# Editing a nanobody against a DUF4440 domain-containing protein

The target is a DUF4440 domain-containing protein from Pseudomonadota.

Target sequence: MINMTDEQILTELKSREPIFHREEFGRKRHDFEAMMDEGFWEVGASGNIYTKDHVLDGLEERYSKSYEETWQNPRDFKCRQLSEDTFLLTYTLTQDKTRITRRSTIWKFYDGNWKIMYHQGTVVC

Starting nanobody: QWQLVESGGGLVQAGGSLRLSCTASGFTFSTSVMGWYRQTAGNEREWVAFISSRGTTAYADSVEGRFTISRDNAKNTVYLQMNSLKPEDTAVYYCAAREYHSSPFWVDSYWGQGTPVTVSS

Modelled complex:
């Protein structure tokens, strides 16, 4: 059972988003794998499906070269509890000052750690 | 994959106007952000303006109010209308395309060859 208030959970999860883009939580393959549930998968803003291994490969490639963060102003956070240890976090994200996406992340808390089960991006039309 | 072709550069008197054009070809996602950068000798490229595929715009402070970025999605073309030009606007202007990757998300930039703009005093 999680010993945190709804506000504490929201604050904790907001600090981790955008997922994989927070260097304070690490930038090596093993750091990213530790954030992921065994069955993690995602749908990109393009609509394609990506497996856990694909995402890990992409993260390793991204962080192996010079990179730039292009996201701004994560906002409109909502957190909905789905079960005793599972939460849906949704928010809005701007990229390159002009591109807006809606993001959904399913978070699970177990063994004192937060892990993601699912992520989805959707471009705002 | 992307080809970007700029046109419209040249020599103009201070206070004058120029319109730059950039036509993109190749495989393109409809959510791409197009933009303009400029570069003077010995300096890094400086961001000038972005426009989303839906027409949302952003400008560097140095050009806001004088430059207007626009887009014709049917022609896959982006424009930069440059008014009230100053000698400090002298640079090579580069068209840029921003390709968004989804998993993980990141952005790659593709560049044209550049079109020189000289603003004489």
């Amino acid at each position: 059972m999680i010993n945190m208030t709804d506000e504490q959970i929201l604050t904790e999860l907001k600090s981790r988003e955008p997922i994989f883009h927070r260097e304070e939580f690490g930038r090596k393959r093993h750091d990213f794998e530790a954030m992921m549930d065994e069955g993690f998968w995602e749908v990109g803003a393009s609509g394609n499906i990506y497996t856990k291994d694909h995402v890990l490969d992409g993260l390793e490639e991204r962080y192996s070269k010079s990179y730039e963060e292009t996201w701004q102003n994560p906002r409109d956070f909502k957190c909905r509890q789905l079960s005793e240890d599972t939460f849906l976090l949704t928010y809005t994200l701007t990229q390159d000052k002009t591109r807006i996406t809606r993001r959904s992340t399913i978070w699970k808390f177990y063994d004192g750690n937060w892990k993601i089960m699912y992520h989805q991006g959707t471009v705002v039309c | 994959q992307w080809q970007l072709v700029e046109s419209g550069g040249g020599l103009v008197q201070a206070g004058g106007s120029l319109r730059l054009s950039c036509t993109a070809s190749g495989f393109t996602f409809s959510t791409s952000v197009m933009g303009w950068y400029r570069q003077t000798a010995g300096n890094e490229r400086e961001w000038v303006a972005f426009i989303s595929s839906r027409g949302t715009t952003a400008y560097a402070d140095s050009v806001e109010g004088r430059f207007t970025i626009s887009r014709d999605n049917a022609k896959n073309t982006v424009y930069l209308q440059m008014n009230s030009l100053k000698p400090e606007d002298t640079a090579v202007y580069y068209c840029a395309a921003r390709e968004y990757h989804s998993s993980p998300f990141w952005v790659d930039s593709y560049w044209g060859q550049g079109t020189p703009v000289t603003v004489s005093s």

All structures and outcomes here are computed, so every statement about binding is a prediction rather than a measurement.

## Round 1: Ser52Gln

What happens when Ser52Gln lengthens a side chain in the binder's CDR2 (numbering each chain sequentially)? The edit is predicted to weaken binding. Serine rests against target Thr98, whereas the variant cannot be placed reliably. Glutamine may be too bulky for this spot.

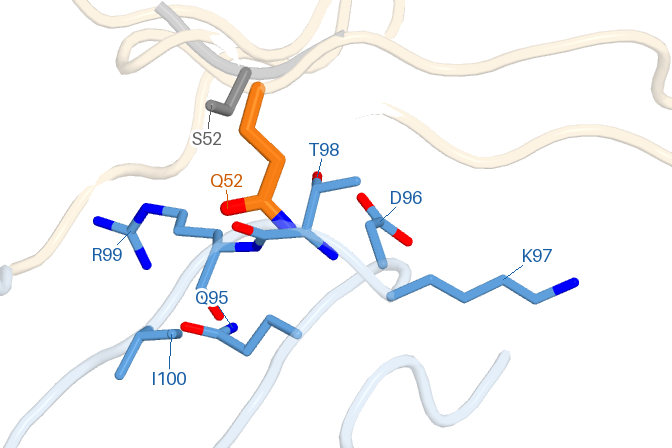
Ser52Gln laid onto the earlier pose, with the old side chain gray, the new one orange and target residues Gln95 to Ile100 blue. The close-ups each come from a single predicted structure, whose polar contacts are dashed; the text goes by what most predictions agree on, which may be fewer bonds.

## Round 2: Arg98Gln

Can a neutral residue stand in for a charged one in CDR3, as in Arg98Gln? The calculation disfavors it. The arginine forms a salt bridge with target Asp96, which glutamine cannot reproduce. That loss is a likely cause, though the variant's pose is uncertain.

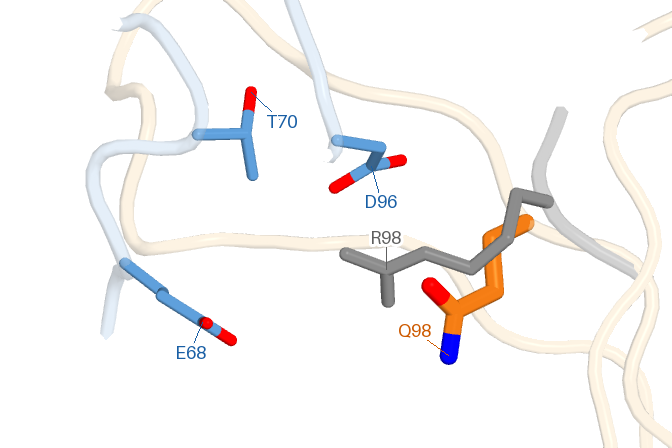
Arg98Gln laid onto the earlier pose, with target Glu68, Thr70 and Asp96.

## Round 3: Thr56Asn and Tyr100Glu

What about Thr56Asn in CDR2 together with Tyr100Glu in CDR3? This variant is predicted to bind far worse. Binder Thr56 touches target Thr98, while the tyrosine lies against target Gln95, Asp96 and Arg99 and hydrogen-bonds to that aspartate. No dependable pose remains after the edits, and this round cannot divide the blame between them.

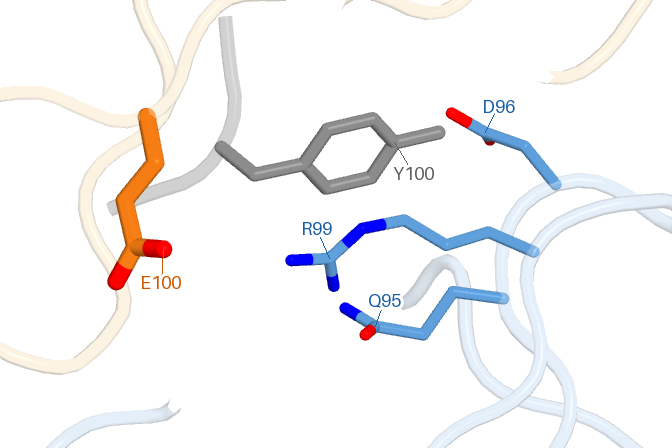
Tyr100Glu laid onto the earlier pose, with target Gln95, Asp96 and Arg99.

## Round 4: Arg98Pro

How does CDR3 respond to Arg98Pro? Predicted binding weakens greatly, and the placement becomes uncertain. Like glutamine, proline cannot form the salt bridge to target Asp96. It also restricts the backbone and lacks an amide hydrogen, so a distorted loop may explain the larger penalty.

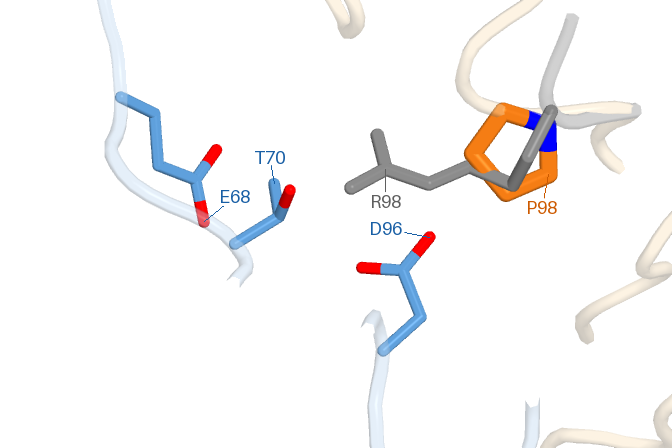
Arg98Pro laid onto the earlier pose, with target Glu68, Thr70 and Asp96.

## Round 5: Ser102Asp

What does a negative charge do in CDR3, introduced by Ser102Asp? It is predicted to strengthen binding, and the variant replaces the start as the running best.

Serine simply sits against target Gly44 and Tyr50. Aspartate keeps those neighbors and hydrogen-bonds to the target's backbone at Ala45 and Ser46 and to its Ser46 and Tyr50 side chains. Backbone amides and hydroxyls are natural donors to a carboxylate, which probably explains the gain. Binder Ser103 also acquires a backbone hydrogen bond to target His54.

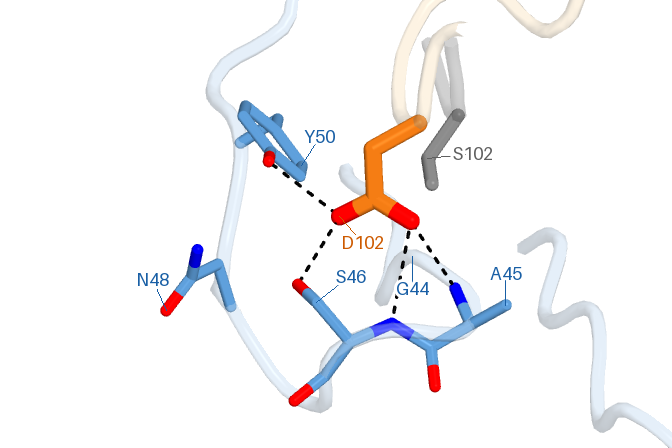
Ser102Asp with target Gly44, Ala45, Ser46, Asn48 and Tyr50.

## Round 6: Tyr100Glu

How does Tyr100Glu fare as the sole edit to this running best? It is strongly disfavored by the calculation. The tyrosine touches target Gln95 and Arg99 and hydrogen-bonds to target Asp96. The variant has no trustworthy pose, but losing the ring and bringing an acid toward that aspartate could both cost it. The penalty here needs no help from Thr56Asn.

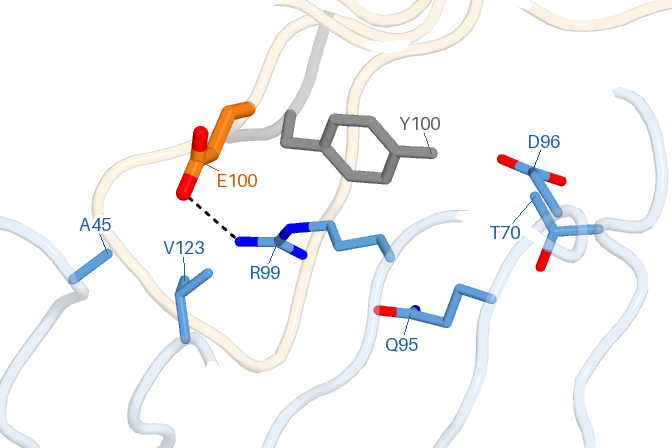
Tyr100Glu with target residues including Gln95, Asp96 and Arg99.

## Round 7: Ser103Ala and Ser109Asp

Suppose CDR3 takes both Ser103Ala and Ser109Asp: what follows? The design is predicted to bind worse. Alanine still touches target Glu42 and Tyr50, but the hydrogen bonds to target Glu42 and His54 disappear. Binder Ser109 only grazes target Glu68, and its replacement finds no lasting partner. Binder Phe50 and Ser52 also lose contact with target Asp96 and Thr98, respectively. The missing hydroxyl at binder position 103 is a plausible cause, though neither edit is tested alone.

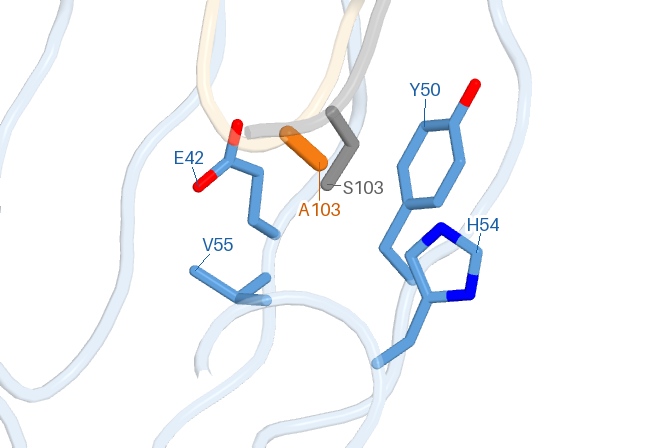
Ser103Ala with target Glu42, Tyr50, His54 and Val55.

## Round 8: Ser52Thr and Tyr100Lys

What comes of Ser52Thr in CDR2 with Tyr100Lys in CDR3? The pair is predicted to weaken binding sharply. The serine's contact with target Thr98 and the tyrosine's with target Gln95, Asp96 and Arg99 give way to an uncertain pose. With both charges faring poorly at binder position 100, the ring and its hydroxyl may be what matters, although threonine could contribute here.

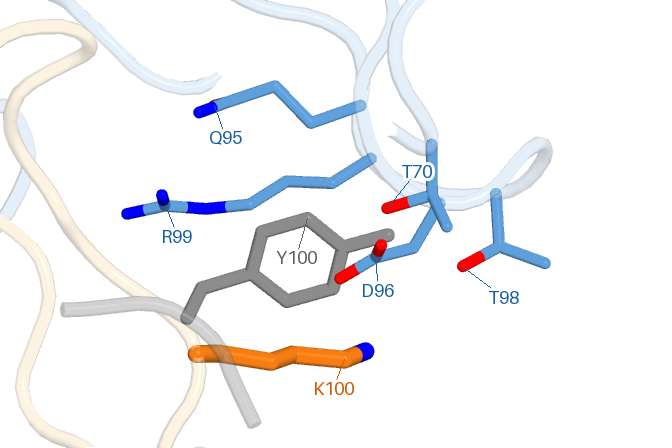
Tyr100Lys with target Thr70, Gln95, Asp96, Thr98 and Arg99.

## Round 9: Trp106Leu

What if Trp106Leu shrinks a large hydrophobic residue in CDR3? The calculation favors it, and leucine joins Asp102 in the running best. Tryptophan leans on target Arg62, whereas leucine meets target Leu59 in the same helical stretch. Binder Phe105 gains contact with target His119, and binder Thr56 with target Thr98. The smaller side chain may let the loop settle more closely while still offering a nonpolar surface.

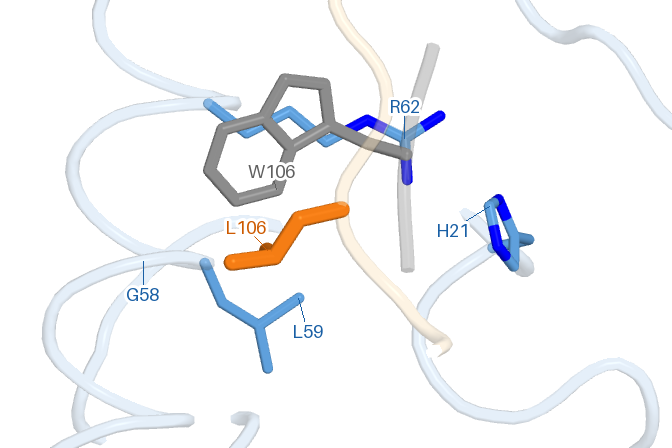
Trp106Leu with target His21, Gly58, Leu59 and Arg62.

## Round 10: Asp102Ile and Ser109Lys

How do the CDR3 edits Asp102Ile and Ser109Lys work together? The variant is predicted to bind much worse. Isoleucine retains only a contact with target Tyr50, giving up the aspartate's hydrogen bonds. The lysine bonds to the backbone of target Glu68, and the backbone of binder His101 to target Tyr50, but binder Phe50 and Thr56 part from target Lys97 and Thr98. The lost aspartate network is the likelier cause, though the edits are not separated.

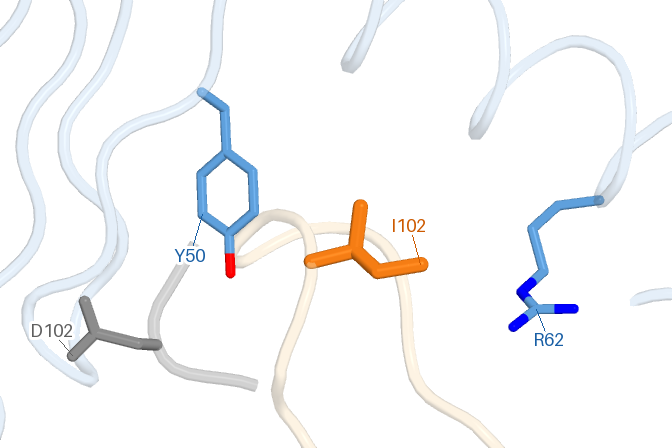
Asp102Ile with target Tyr50 and Arg62, the old binder laid onto the new pose.

## Round 11: Asp102Gln

Would a polar, uncharged side chain serve there, as in Asp102Gln? The calculation disfavors it heavily. Of the aspartate's partners, glutamine touches only target Tyr50. New contacts appear, including binder Pro104 with target Gln95 and Arg103, while binder Ser103 leaves target Tyr50 and binder Phe105 leaves target His119. Polarity alone seems insufficient: the site appears to prefer aspartate's charge, short reach or both.

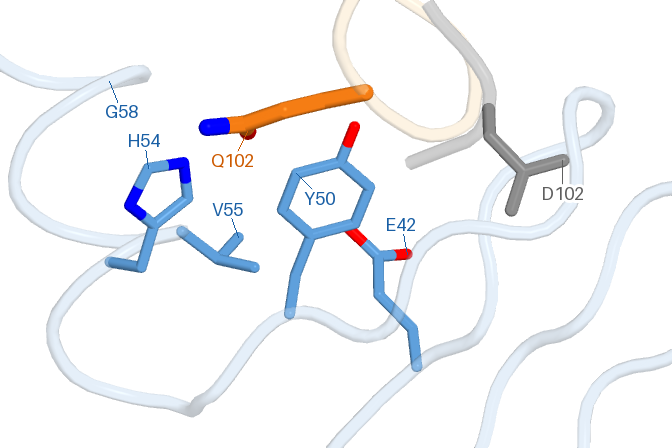
Asp102Gln with target residues including Glu42, Tyr50 and His54, the old binder laid onto the new pose.

## Round 12: Asp102Ser

With binder Leu106 in place, what does restoring serine through Asp102Ser do? It is predicted to weaken binding greatly. Serine touches target Tyr50 without the aspartate's hydrogen bonds. Binder Phe50, Ser103 and Leu106 also lose their respective contacts with target Lys97, Tyr50 and Leu59, suggesting that aspartate helps position the wider interface.

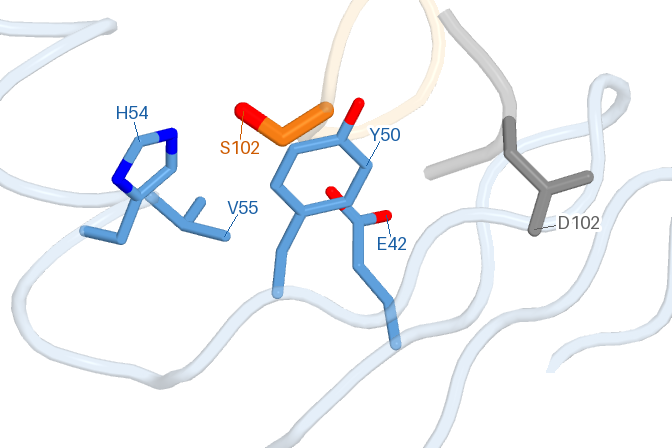
Asp102Ser with target Glu42, Tyr50, His54 and Val55, the old binder laid onto the new pose.

## Round 13: Ile51Ser and Arg98Asp

Where do Ile51Ser in CDR2 and Arg98Asp in CDR3 take the design? It is predicted to bind far worse and cannot be positioned with confidence. The isoleucine only brushes target Thr98, while the arginine pairs with target Asp96. Reversing that charge could turn attraction into repulsion, consistent with rounds 2 and 4, but Ile51Ser may add a cost of its own.

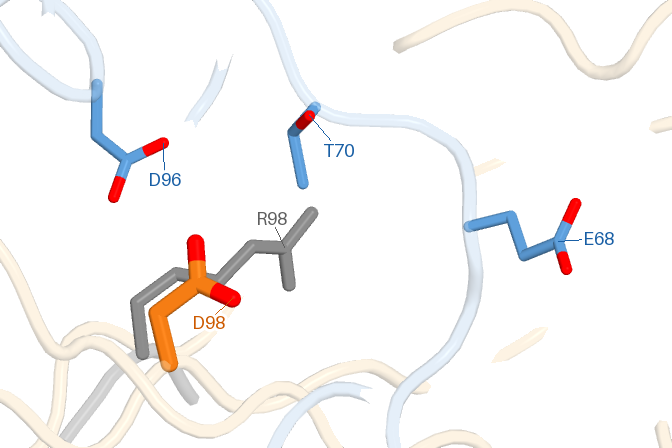
Arg98Asp with target Glu68, Thr70 and Asp96.

## Round 14: Asp102Lys and Asp108Glu

What should we expect from Asp102Lys and Asp108Glu in CDR3? The combination is strongly disfavored by the calculation. Lysine reaches target Tyr50 only through a backbone hydrogen bond, and binder Phe50 loses target Lys97. Neither acid at binder position 108 holds a stable target contact. Suspicion therefore falls on lysine, whose side chain cannot accept the hydrogen bonds that aspartate does.

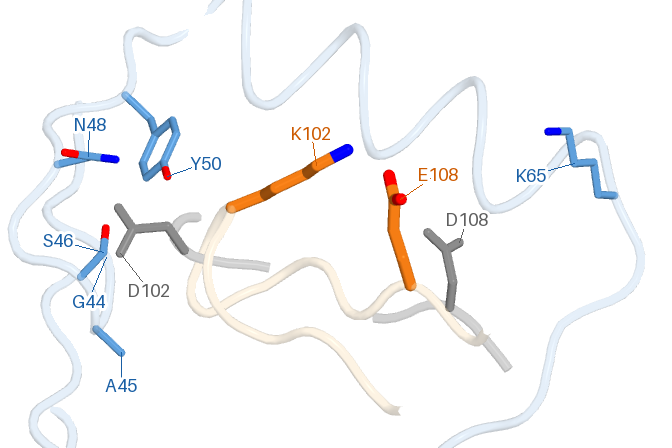
Asp102Lys and Asp108Glu with target Gly44, Ala45, Ser46, Asn48, Tyr50 and Lys65.

## Round 15: Arg54Val and Thr56Ile

What happens when Arg54Val and Thr56Ile make CDR2 more hydrophobic? The variant is predicted to bind better and becomes the running best. The partners stay the same: binder position 54 meets target Cys125, and binder position 56 meets target Thr98. Farther away, binder Asp102 gains a hydrogen bond to target Asn48, and binder Phe105 reaches target Val55. Branched nonpolar side chains may fit more snugly, but the local contacts do not explain the gain, and neither edit can claim it alone.

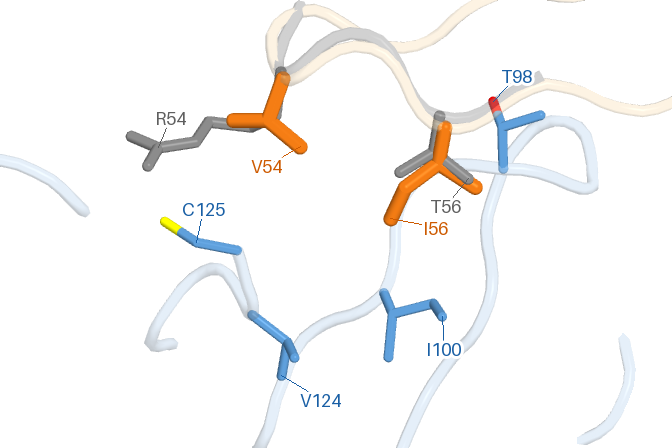
Arg54Val and Thr56Ile with target Thr98, Ile100, Val124 and Cys125.

## Arg54Val, Thr56Ile, Ser102Asp and Trp106Leu together

The best design overall carries these four edits and is predicted to bind far better than the start, with a confidently modelled interface.

Final sequence: QWQLVESGGGLVQAGGSLRLSCTASGFTFSTSVMGWYRQTAGNEREWVAFISSVGITAYADSVEGRFTISRDNAKNTVYLQMNSLKPEDTAVYYCAAREYHDSPFLVDSYWGQGTPVTVSS

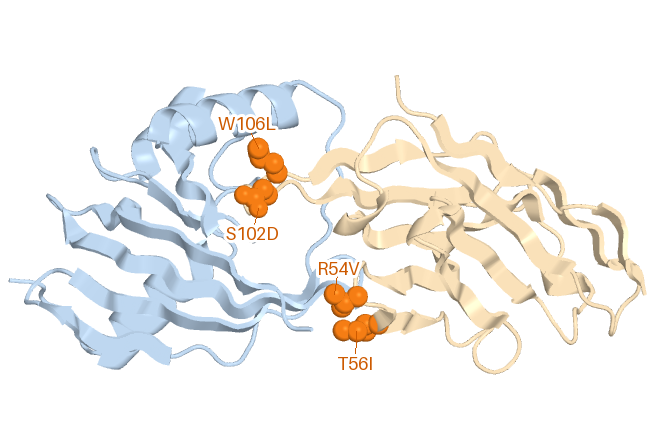
The final complex, with the target pale blue, the binder pale orange and the side chains that differ from the start as orange spheres.

So what does this target want from a binder? The predictions favor a CDR3 anchored by Asp102, whose short carboxylate accepts hydrogen bonds from the target's Ala45 to Tyr50 stretch, and by Arg98 and Tyr100, which offer target Asp96 a positive charge and a hydroxyl-bearing ring. Binder Ser103, bonded to target Glu42, also seems worth keeping.

Around these anchors, the calculation prefers leucine to tryptophan at binder position 106 and, in CDR2, a small Ser52 with Val54 and Ile56 as a pair. Binder Phe105 lies among target Ile19, Phe20, Val55 and His119, though no edit tests it.

The predictions argue against removing the positive charge at binder position 98, trading Tyr100 for a charged residue or enlarging Ser52. They also disfavor every variant that gives up binder Asp102, whether for a small, polar, hydrophobic or positive side chain.